Target, phosphonoacetate hydrolase from Pseudomonadota (possibly a single domain): MPDADSSRQIRDSAGNVLQDGDTVTVIKDLKVKGSSFVVKIGTKVKNIRLVEGDHDIDCKIDGFGAMSLKSEFVRKVQD

Starting antibody Fv, with heavy (H:) and light (L:) chains each numbered sequentially: VH: QVQLVESGGGLIQPGGSLRLSCAVSGFSIEDYAVTWVRQAPGKGLEWVSVILWNGNTKYADSVVGRFTISRDNSKNTLYLQMNSLRAEDTAVYYCASLYYDKKTGIAIIYWGQGTLVTVSS VL: DIQMTQSPSTLSASVGDRVTITCRASQSIDDELAWYQQKPGKAPKLLIYDADTLHSGVPSRFSGSGSGTEFTLTISSLQPDDFATYYCQQISSSGILTFGQGTKVDIK

The two are predicted to dock like this:
């Protein structure tokens, strides 16, 4: 069995398994709490890093910088 | 704690040059958009320039071609090179940066205390 | 880009007064608006983020409301420490900060 049996799998909004280094798109406008910044639907986010917690994706957003996203609000971009 | 400290302000004649620095502690500036904002005496806040996490830069029309924003990630320091200074560049210059606190999920802008640039004959 | 217009530019008020400051965005920014207080010689201090959420340590006499294009900052009972200039602020998707022109609250 693959390593998925021994660890938590993180899946996008469509159920695709996510991995470090994947590219995703944001599937709805996402408000960044505290700032006057919104990540717009369709934004591509490259080179994600999976982490533990409520927000399971660390990434960098153009115009903003480093932040975290929930995997349920993204869609994996297939090669 | 997050702290931003500007330096390098002073009195300069029109046409002169000056370099501002902003030393940042508490987070890595290479991960965020880091910004210069200025405030002329008795006036409002005016955005000047930003350097994005990916190194891209943007400038207000009033300073493009004369000012250069840069950073030294190894020193965690933001710079503003100001050339061809004019009287209307007289202002307190603040550095400011977003910082996303992963513990709270909240991003706010942190400000330095500012450094005064006076351009006068 | 988005323009932010504050009103009034100045107002005179007495301790105990209810003060309301308005900010209008040139296009919808949902609730992505911040309010700052600034005193002479000091950096801006965050009061409200996300239009209506009080920043930690800010007195409860401050409140914010609005969404879309119209926003208000209210001080329910003005205190001596509240005489200052107030700015609304948003950040564009390209990382540019945009400020209102400011509202100076002076003692009457």
């Amino acid at each position: 069995m693959p390593d998925a049996d021994s660890s938590r799998q993180i899946r996008d909004s469509a159920g695709n398994v996510l991995q470090d280094g994947d590219t995703v798109t944001v599937i709805k406008d996402l408000k960044v709490k505290g700032s006057s910044f919104v990540v717009k639907i369709g934004t591509k986010v490259k080179n994600i890093r999976l982490v533990e917690g409520d927000h399971d994706i660390d990434c960098k957003i153009d115009g903003f910088g480093a932040m975290s996203l929930k995997s349920e609000f993204v869609r994996k971009v297939q090669d | 704690q997050v702290q931003l400290v500007e330096s390098g302000g002073g009195l300069i004649q029109p046409g002169g040059s000056l370099r501002l620095s902003c030393a940042v502690s508490g987070f890595s500036i290479e991960d965020y958009a880091v910004t210069w904002v200025r405030q002329a005496p008795g006036k409002g806040l005016e955005w000047v320039s930003v350097i994005l996490w990916n190194g891209n830069t943007k400038y207000a029309d009033s300073v493009v071609g004369r000012f250069t924003i840069s950073r030294d990630n190894s020193k965690n320091t933001l710079y503003l090179q100001m050339n061809s200074l004019r009287a209307e560049d007289t202002a307190v210059y603040y550095c400011a940066s977003l910082y996303y606190d992963k513990k709270t999920g909240i991003a706010i802008i942190y400000w330095g205390q500012g450094t005064l640039v006076t351009v006068s004959s | 880009d988005i323009q932010m217009t504050q009103s009034p530019s100045t107002l005179s008020a007495s301790v105990g007064d209810r003060v309301t400051i308005t900010c209008r965005a040139s296009q919808s920014i949902d609730d992505e608006l911040a309010w700052y207080q600034q005193k002479p010689g000091k950096a801006p201090k965050l009061l409200i983020y996300d239009a209506d959420t009080l920043h930690s340590g800010v007195p409860s006499r401050f409140s914010g409301s609005g969404s879309g294009t119209e926003f208000t900052l209210t001080i329910s009972s003005l205190q001596p420490d509240d005489f200052a200039t107030y700015y609304c602020q948003q950040i564009s998707s390209s990382g540019i900060l945009t400020f209102g022109q400011g509202t100076k609250v002076d003692i009457k």

All structures and outcomes here are computational predictions, and none comes from an assay.

The first candidate is H:Leu98Asn + H:Tyr100Gln, both in CDR-H3. H:Leu98 rests against target Ser35 and Phe64, and H:Tyr100 against target Phe64, Met67 and Ser68. The predicted binding call is a loss, so the starting design remains the incumbent. No reliable pose emerges. Polar amides probably cover target Phe64 less well than the hydrophobic side chains they replace, though either change could be responsible.

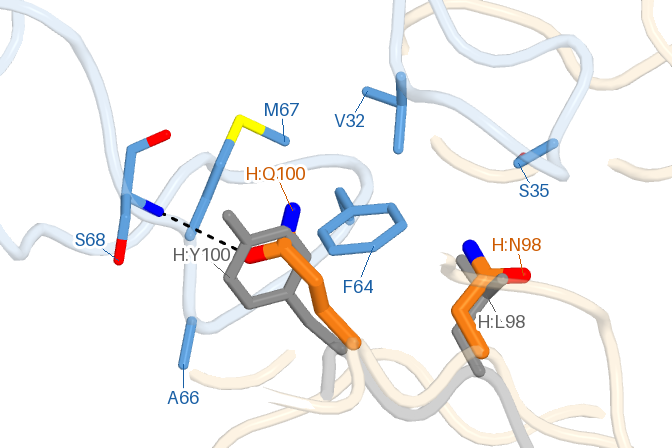
H:Leu98Asn + H:Tyr100Gln near target Ser35, Phe64 and Met67, with old side chains gray, new ones orange and target residues blue. Here and below, any dashes link polar atoms that lie close in one sampled model; a bond that most other predictions lack is treated as absent in the text.

L:Glu32Arg + L:Tyr49Ser alters CDR-L1 and the framework. L:Glu32 contacts target Lys31, Ser36 and Val38, with hydrogen bonds to Ser36 and the Phe37 backbone, while L:Tyr49 lies against target Lys33 and Gly34. With the pair in place, predicted binding is far stronger, and this becomes the incumbent. L:Arg32 keeps the packing without the hydrogen bonds, and L:Ser49 only grazes target Gly34 and Ser35. Other contacts with target Gly34 to Ser36 also disappear, so the contacts do not explain the gain, and neither change can be credited alone.

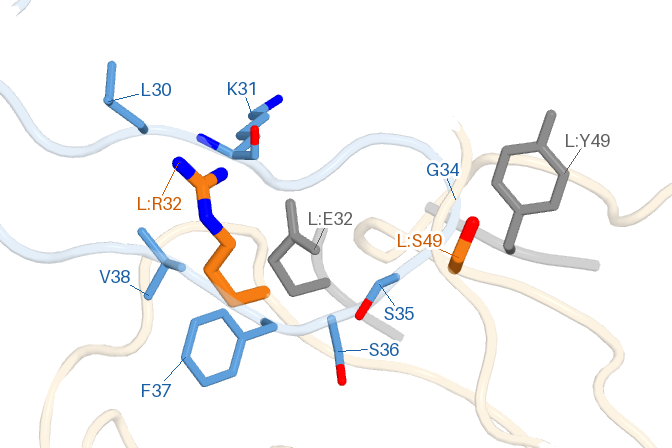
L:Glu32Arg + L:Tyr49Ser beside target Lys31, Gly34, Ser36 and Val38.

H:Ala107Gly trims a CDR-H3 residue that touches target Phe64 and shares a backbone hydrogen bond with target Lys33. As modelled, the target is engaged far worse than by the incumbent. The candidate cannot be placed with confidence. In this sequence context, losing the methyl group may cost packing or leave the loop too flexible.

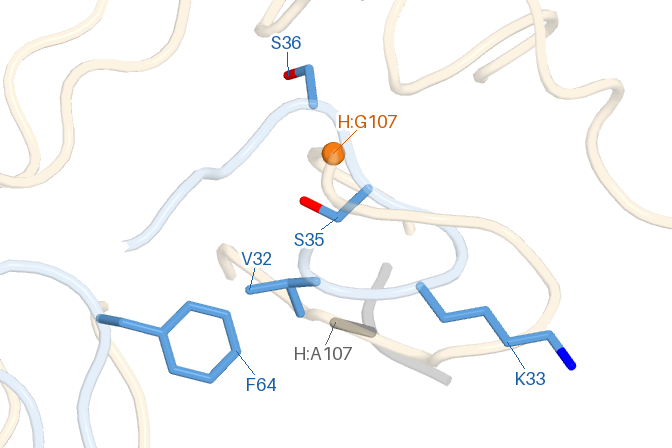
H:Ala107Gly overlaid on the incumbent's pose, with target Lys33, Ser35 and Phe64.

L:Ser49Ala removes the hydroxyl from the framework residue that brushes target Gly34 and Ser35. Think of it as a large downgrade to predicted binding. The resulting pose is uncertain. The hydroxyl may matter, but such faint contacts do not account for the size of the effect.

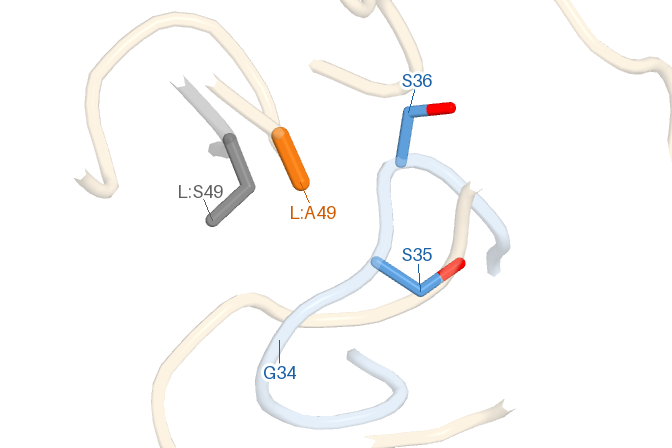
L:Ser49Ala overlaid on the incumbent's pose, with target Gly34, Ser35 and Ser36.

H:Leu98Ile swaps isomers in CDR-H3, where the incumbent's leucine meets target Phe37 and Phe64. The prediction places it far below the incumbent. H:Ile98 reaches only Phe64. That lost contact need not be the cause: isoleucine branches next to the backbone and may fit the base of this loop poorly.

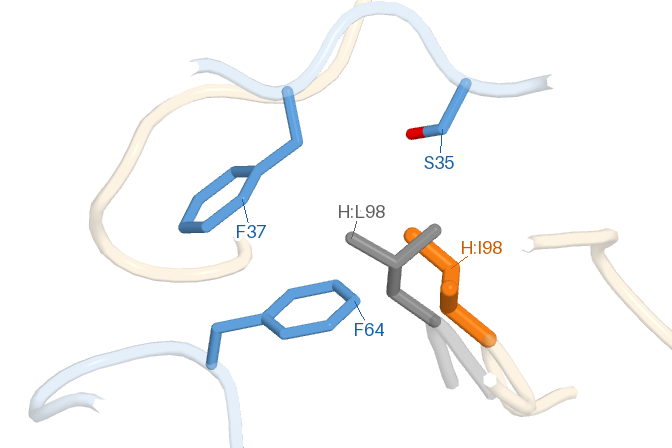
H:Leu98Ile among target Ser35, Phe37 and Phe64.

H:Trp53Arg + L:Ser94Ala changes CDR-H2 and CDR-L3. H:Trp53 lies against target Lys60 and Gly65 and hydrogen-bonds to Asp62 and the Ile61 backbone, while L:Ser94 just reaches target Gly63. The computed binding call is a large loss. There is no dependable pose to inspect. Replacing a broad aromatic ring with a positive charge beside target Lys60 is a plausible cause, although the light-chain change may contribute.

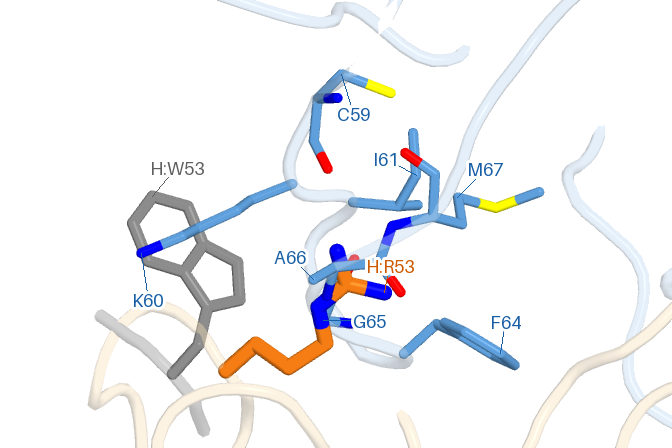
H:Trp53Arg overlaid on the incumbent's pose, with target Lys60, Ile61 and Gly65.

L:Ile91Ser puts a small polar residue in CDR-L3, where isoleucine sits against target Phe37. With it in place, binding is expected to be far weaker than for the incumbent. L:Ser91 hydrogen-bonds to target Ser36 through both backbone and side chain, but leaves Phe37. The new polar bonds apparently cannot repay the lost hydrophobic cover on that ring.

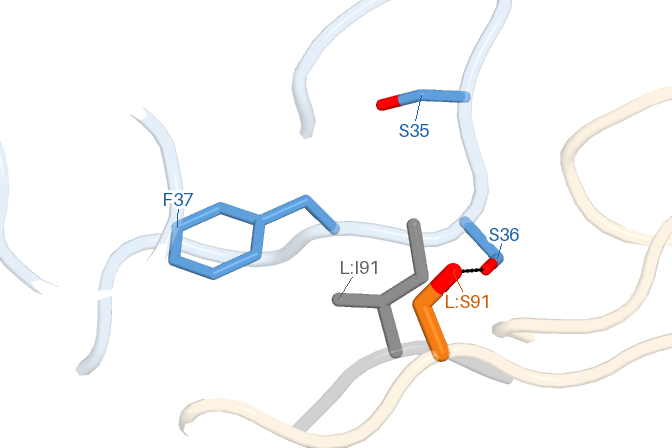
L:Ile91Ser beside target Ser35, Ser36 and Phe37.

H:Ile106Tyr + L:Arg32Ser enlarges the CDR-H3 residue touching target Lys33 and shortens the CDR-L1 residue lying along target Lys31, Ser36 and Val38. The target is predicted to be engaged far worse than by the incumbent. The new contacts are unresolved. The ring may be too bulky, serine may be too short to cover the target strand, or both.

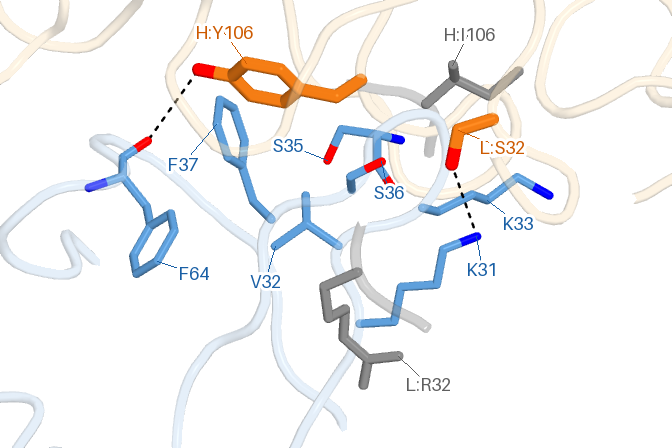
H:Ile106Tyr + L:Arg32Ser near target Lys31, Lys33 and Ser36.

H:Ile106Phe + L:Gly95Leu adds bulk to both third CDRs. H:Ile106 contacts target Lys33, and L:Gly95 skims target Gly63. This amounts to a large downgrade in modelled binding. No convincing pose is found. Both aromatic replacements at H:106 fare badly, hinting at limited room, but each has a companion change, and leucine could itself distort a turn that relies on L:Gly95.

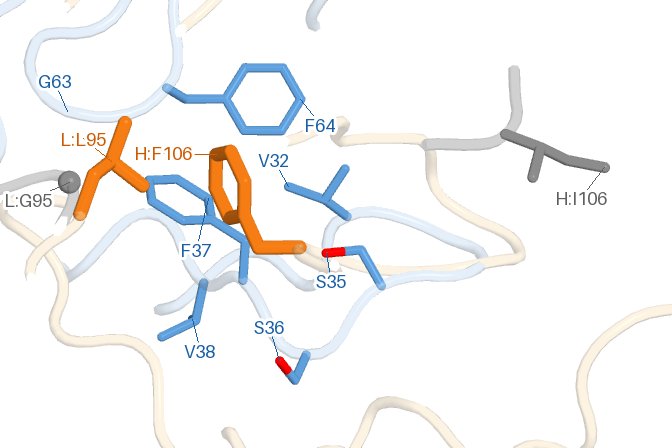
H:Ile106Phe + L:Gly95Leu overlaid on the incumbent's pose, with target Val32, Gly63 and Phe64.

L:Ser49Asn brings an amide to the framework position lightly touching target Gly34 and Ser35. For this change, the predicted binding call reads: greatly weakened relative to the incumbent. Its placement on the target is unreliable. Taken with the alanine result, this suggests that neither small size nor polarity alone is enough here.

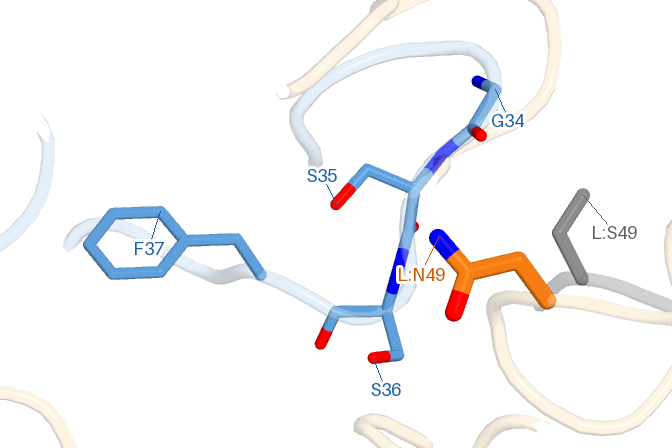
L:Ser49Asn overlaid on the incumbent's pose, with target Gly34 through Phe37.

H:Leu98Pro replaces the CDR-H3 leucine that contacts target Phe37 and Phe64. The computation ranks it above the incumbent, and it is carried forward. H:Pro98 touches only Phe64, but H:Tyr32 and H:Ala33 now close on that ring too. H:Trp53 gains packing against target Asp62 while giving up Gly65 and its bond to Ile61, and L:Arg32 leaves target Ser36. Proline may stiffen the loop base and help its neighbours enclose Phe64. Since isoleucine and proline both lose target Phe37, that contact does not explain their opposite outcomes.

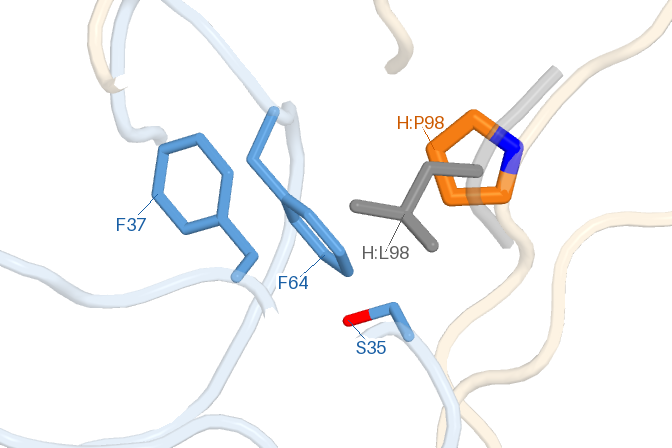
H:Leu98Pro among target Ser35, Phe37 and Phe64.

L:Asp30Gly + L:Ser94Ala changes CDR-L1 and CDR-L3. L:Asp30 forms a salt bridge with target Lys40 while sitting near the like-charged target Asp29, and L:Ser94 grazes target Gly63. The predicted call is a large loss of binding. The pose is too uncertain to read. Losing the salt bridge or loosening the loop may outweigh any relief of repulsion, but L:Ser94Ala now appears in two poorly ranked pairs and could also be at fault.

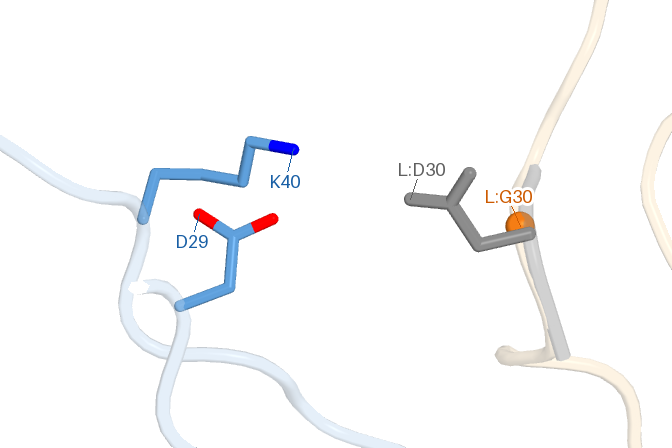
L:Asp30Gly overlaid on the incumbent's pose, with target Asp29 and Lys40.

H:Ala107Gly + H:Ile108Lys changes adjacent CDR-H3 residues. In the incumbent, H:Ala107 touches target Phe64 and pairs its backbone with those of target Lys33 and Ser35, while H:Ile108 rests on target Gly34. With both in place, predicted binding is stronger, making this the new incumbent. H:Gly107 leaves Phe64 but still hydrogen-bonds to Lys33 and Ser35, and H:Lys108 keeps the Gly34 contact. L:Asp31 loses its packing against target Lys31, though their salt bridge stays. The glycine alone is strongly unfavorable in the H:Leu98 background, so H:Pro98, H:Lys108 or both probably let the loop accommodate it.

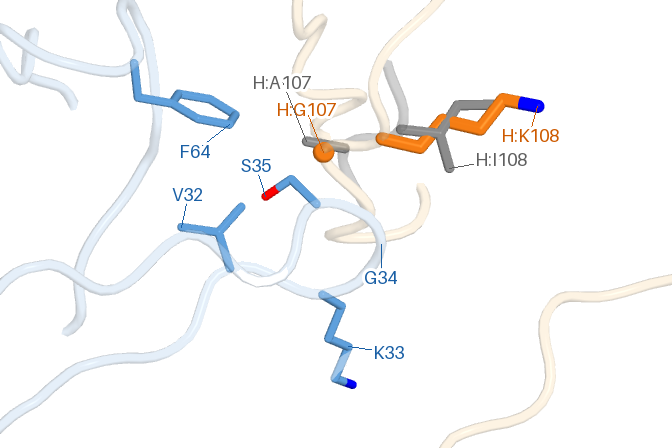
H:Ala107Gly + H:Ile108Lys beside target Lys33, Gly34, Ser35 and Phe64.

H:Tyr32Ser + L:Arg32Val shrinks a residue in each first CDR. H:Tyr32 covers target Phe64, Gly65 and Ala66 and hydrogen-bonds to the Ala66 backbone. L:Arg32 touches target Val38, near the like-charged target Lys40. In the prediction, the target is engaged far worse than by the incumbent. H:Ser32 hardly reaches Phe64 and Gly65, whereas L:Val32 contacts target Lys31, Ser36 and Val38. Among other shifts, H:Tyr100 gains target Val32, while H:Ile106 and H:Lys108 lose target Lys33 and Gly34. The missing tyrosine ring is the likelier cause, though the pair does not isolate it.

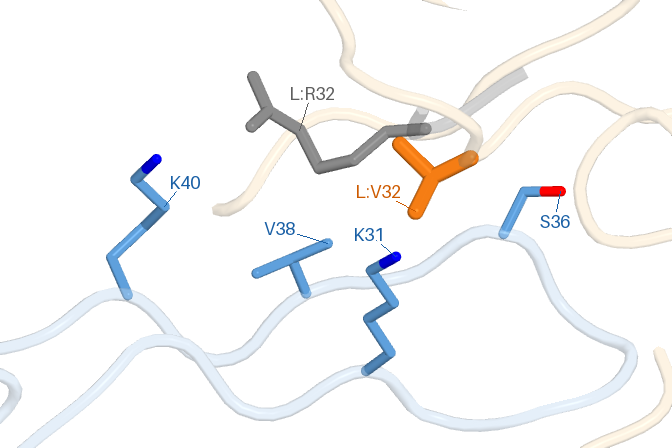
L:Arg32Val beside target Lys31, Ser36, Val38 and Lys40.

H:Pro98Leu + L:Ser49Tyr restores two starting residues, where H:Pro98 touches target Phe64 and L:Ser49 now rests on target Gly34. Think of the pair as roughly neutral for predicted binding, so the incumbent stays. H:Leu98 keeps Phe64, and L:Tyr49 reaches target Lys33 as well as Gly34. H:Trp53 regains target Gly65, while it and H:Leu52 lose packing against target Asp62. The two changes may offset each other, or both may matter little in this background.

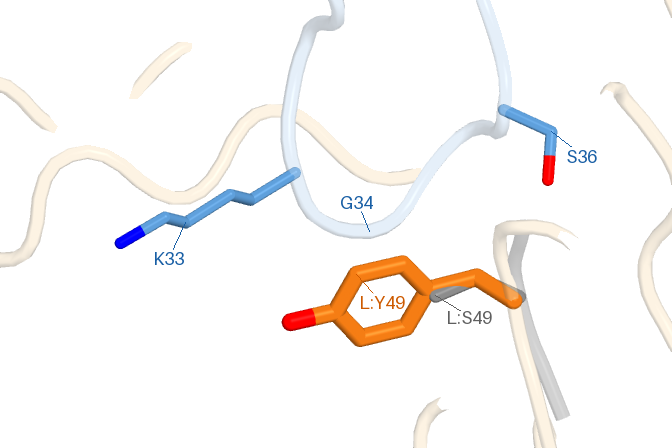
L:Ser49Tyr beside target Lys33, Gly34 and Ser36.

The best design overall carries H:Leu98Pro + H:Ala107Gly + H:Ile108Lys + L:Glu32Arg + L:Tyr49Ser. Its modelled interface is confident, and it is predicted to bind far better than the start.

Final sequence: VH: QVQLVESGGGLIQPGGSLRLSCAVSGFSIEDYAVTWVRQAPGKGLEWVSVILWNGNTKYADSVVGRFTISRDNSKNTLYLQMNSLRAEDTAVYYCASPYYDKKTGIGKIYWGQGTLVTVSS VL: DIQMTQSPSTLSASVGDRVTITCRASQSIDDRLAWYQQKPGKAPKLLISDADTLHSGVPSRFSGSGSGTEFTLTISSLQPDDFATYYCQQISSSGILTFGQGTKVDIK

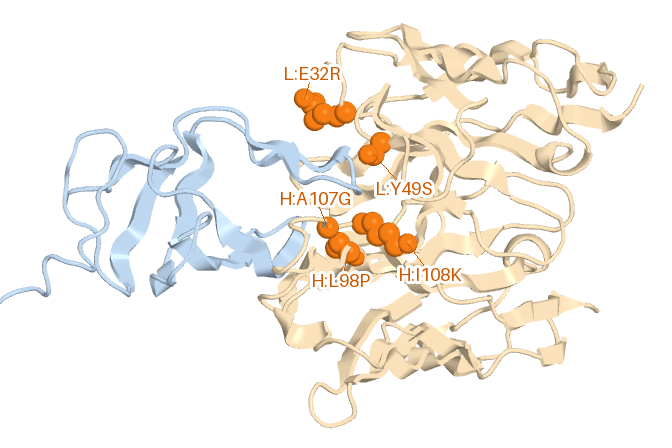
The whole final complex, with the target pale blue, the binder pale orange and side chains that differ from the start as orange spheres.

The predictions favor a binder that covers target Phe64 and Phe37 with hydrophobic groups. Tyrosines at H:32 and H:100, alanine at H:33 and proline or leucine at H:98 surround Phe64, while isoleucine at L:91 covers Phe37. Beside these, H:Trp53 lies against target Lys60 and Asp62, and backbone hydrogen bonds hold target Lys33, Ser35, Ser36, Phe64 and Ala66. Salt bridges join H:Asp31 to target Lys60, H:Lys102 to target Asp58 and L:Asp31 to target Lys31, although no candidate changes these residues.

Arginine at L:32 is favored together with serine at L:49, where tyrosine also appears tolerated. Glycine at H:107 is favored when it arrives with lysine at H:108 in the H:Pro98 background.

The clearest things to avoid are isoleucine at H:98, serine at L:91, alanine or asparagine at L:49, and glycine at H:107 alongside H:Leu98 and H:Ile108. With less certainty, because the changes come in pairs, the predictions also disfavor polar replacements for the heavy-chain aromatics or H:Leu98, aromatic rings at H:106, serine or valine at L:32, glycine at L:30, alanine at L:94 and leucine at L:95.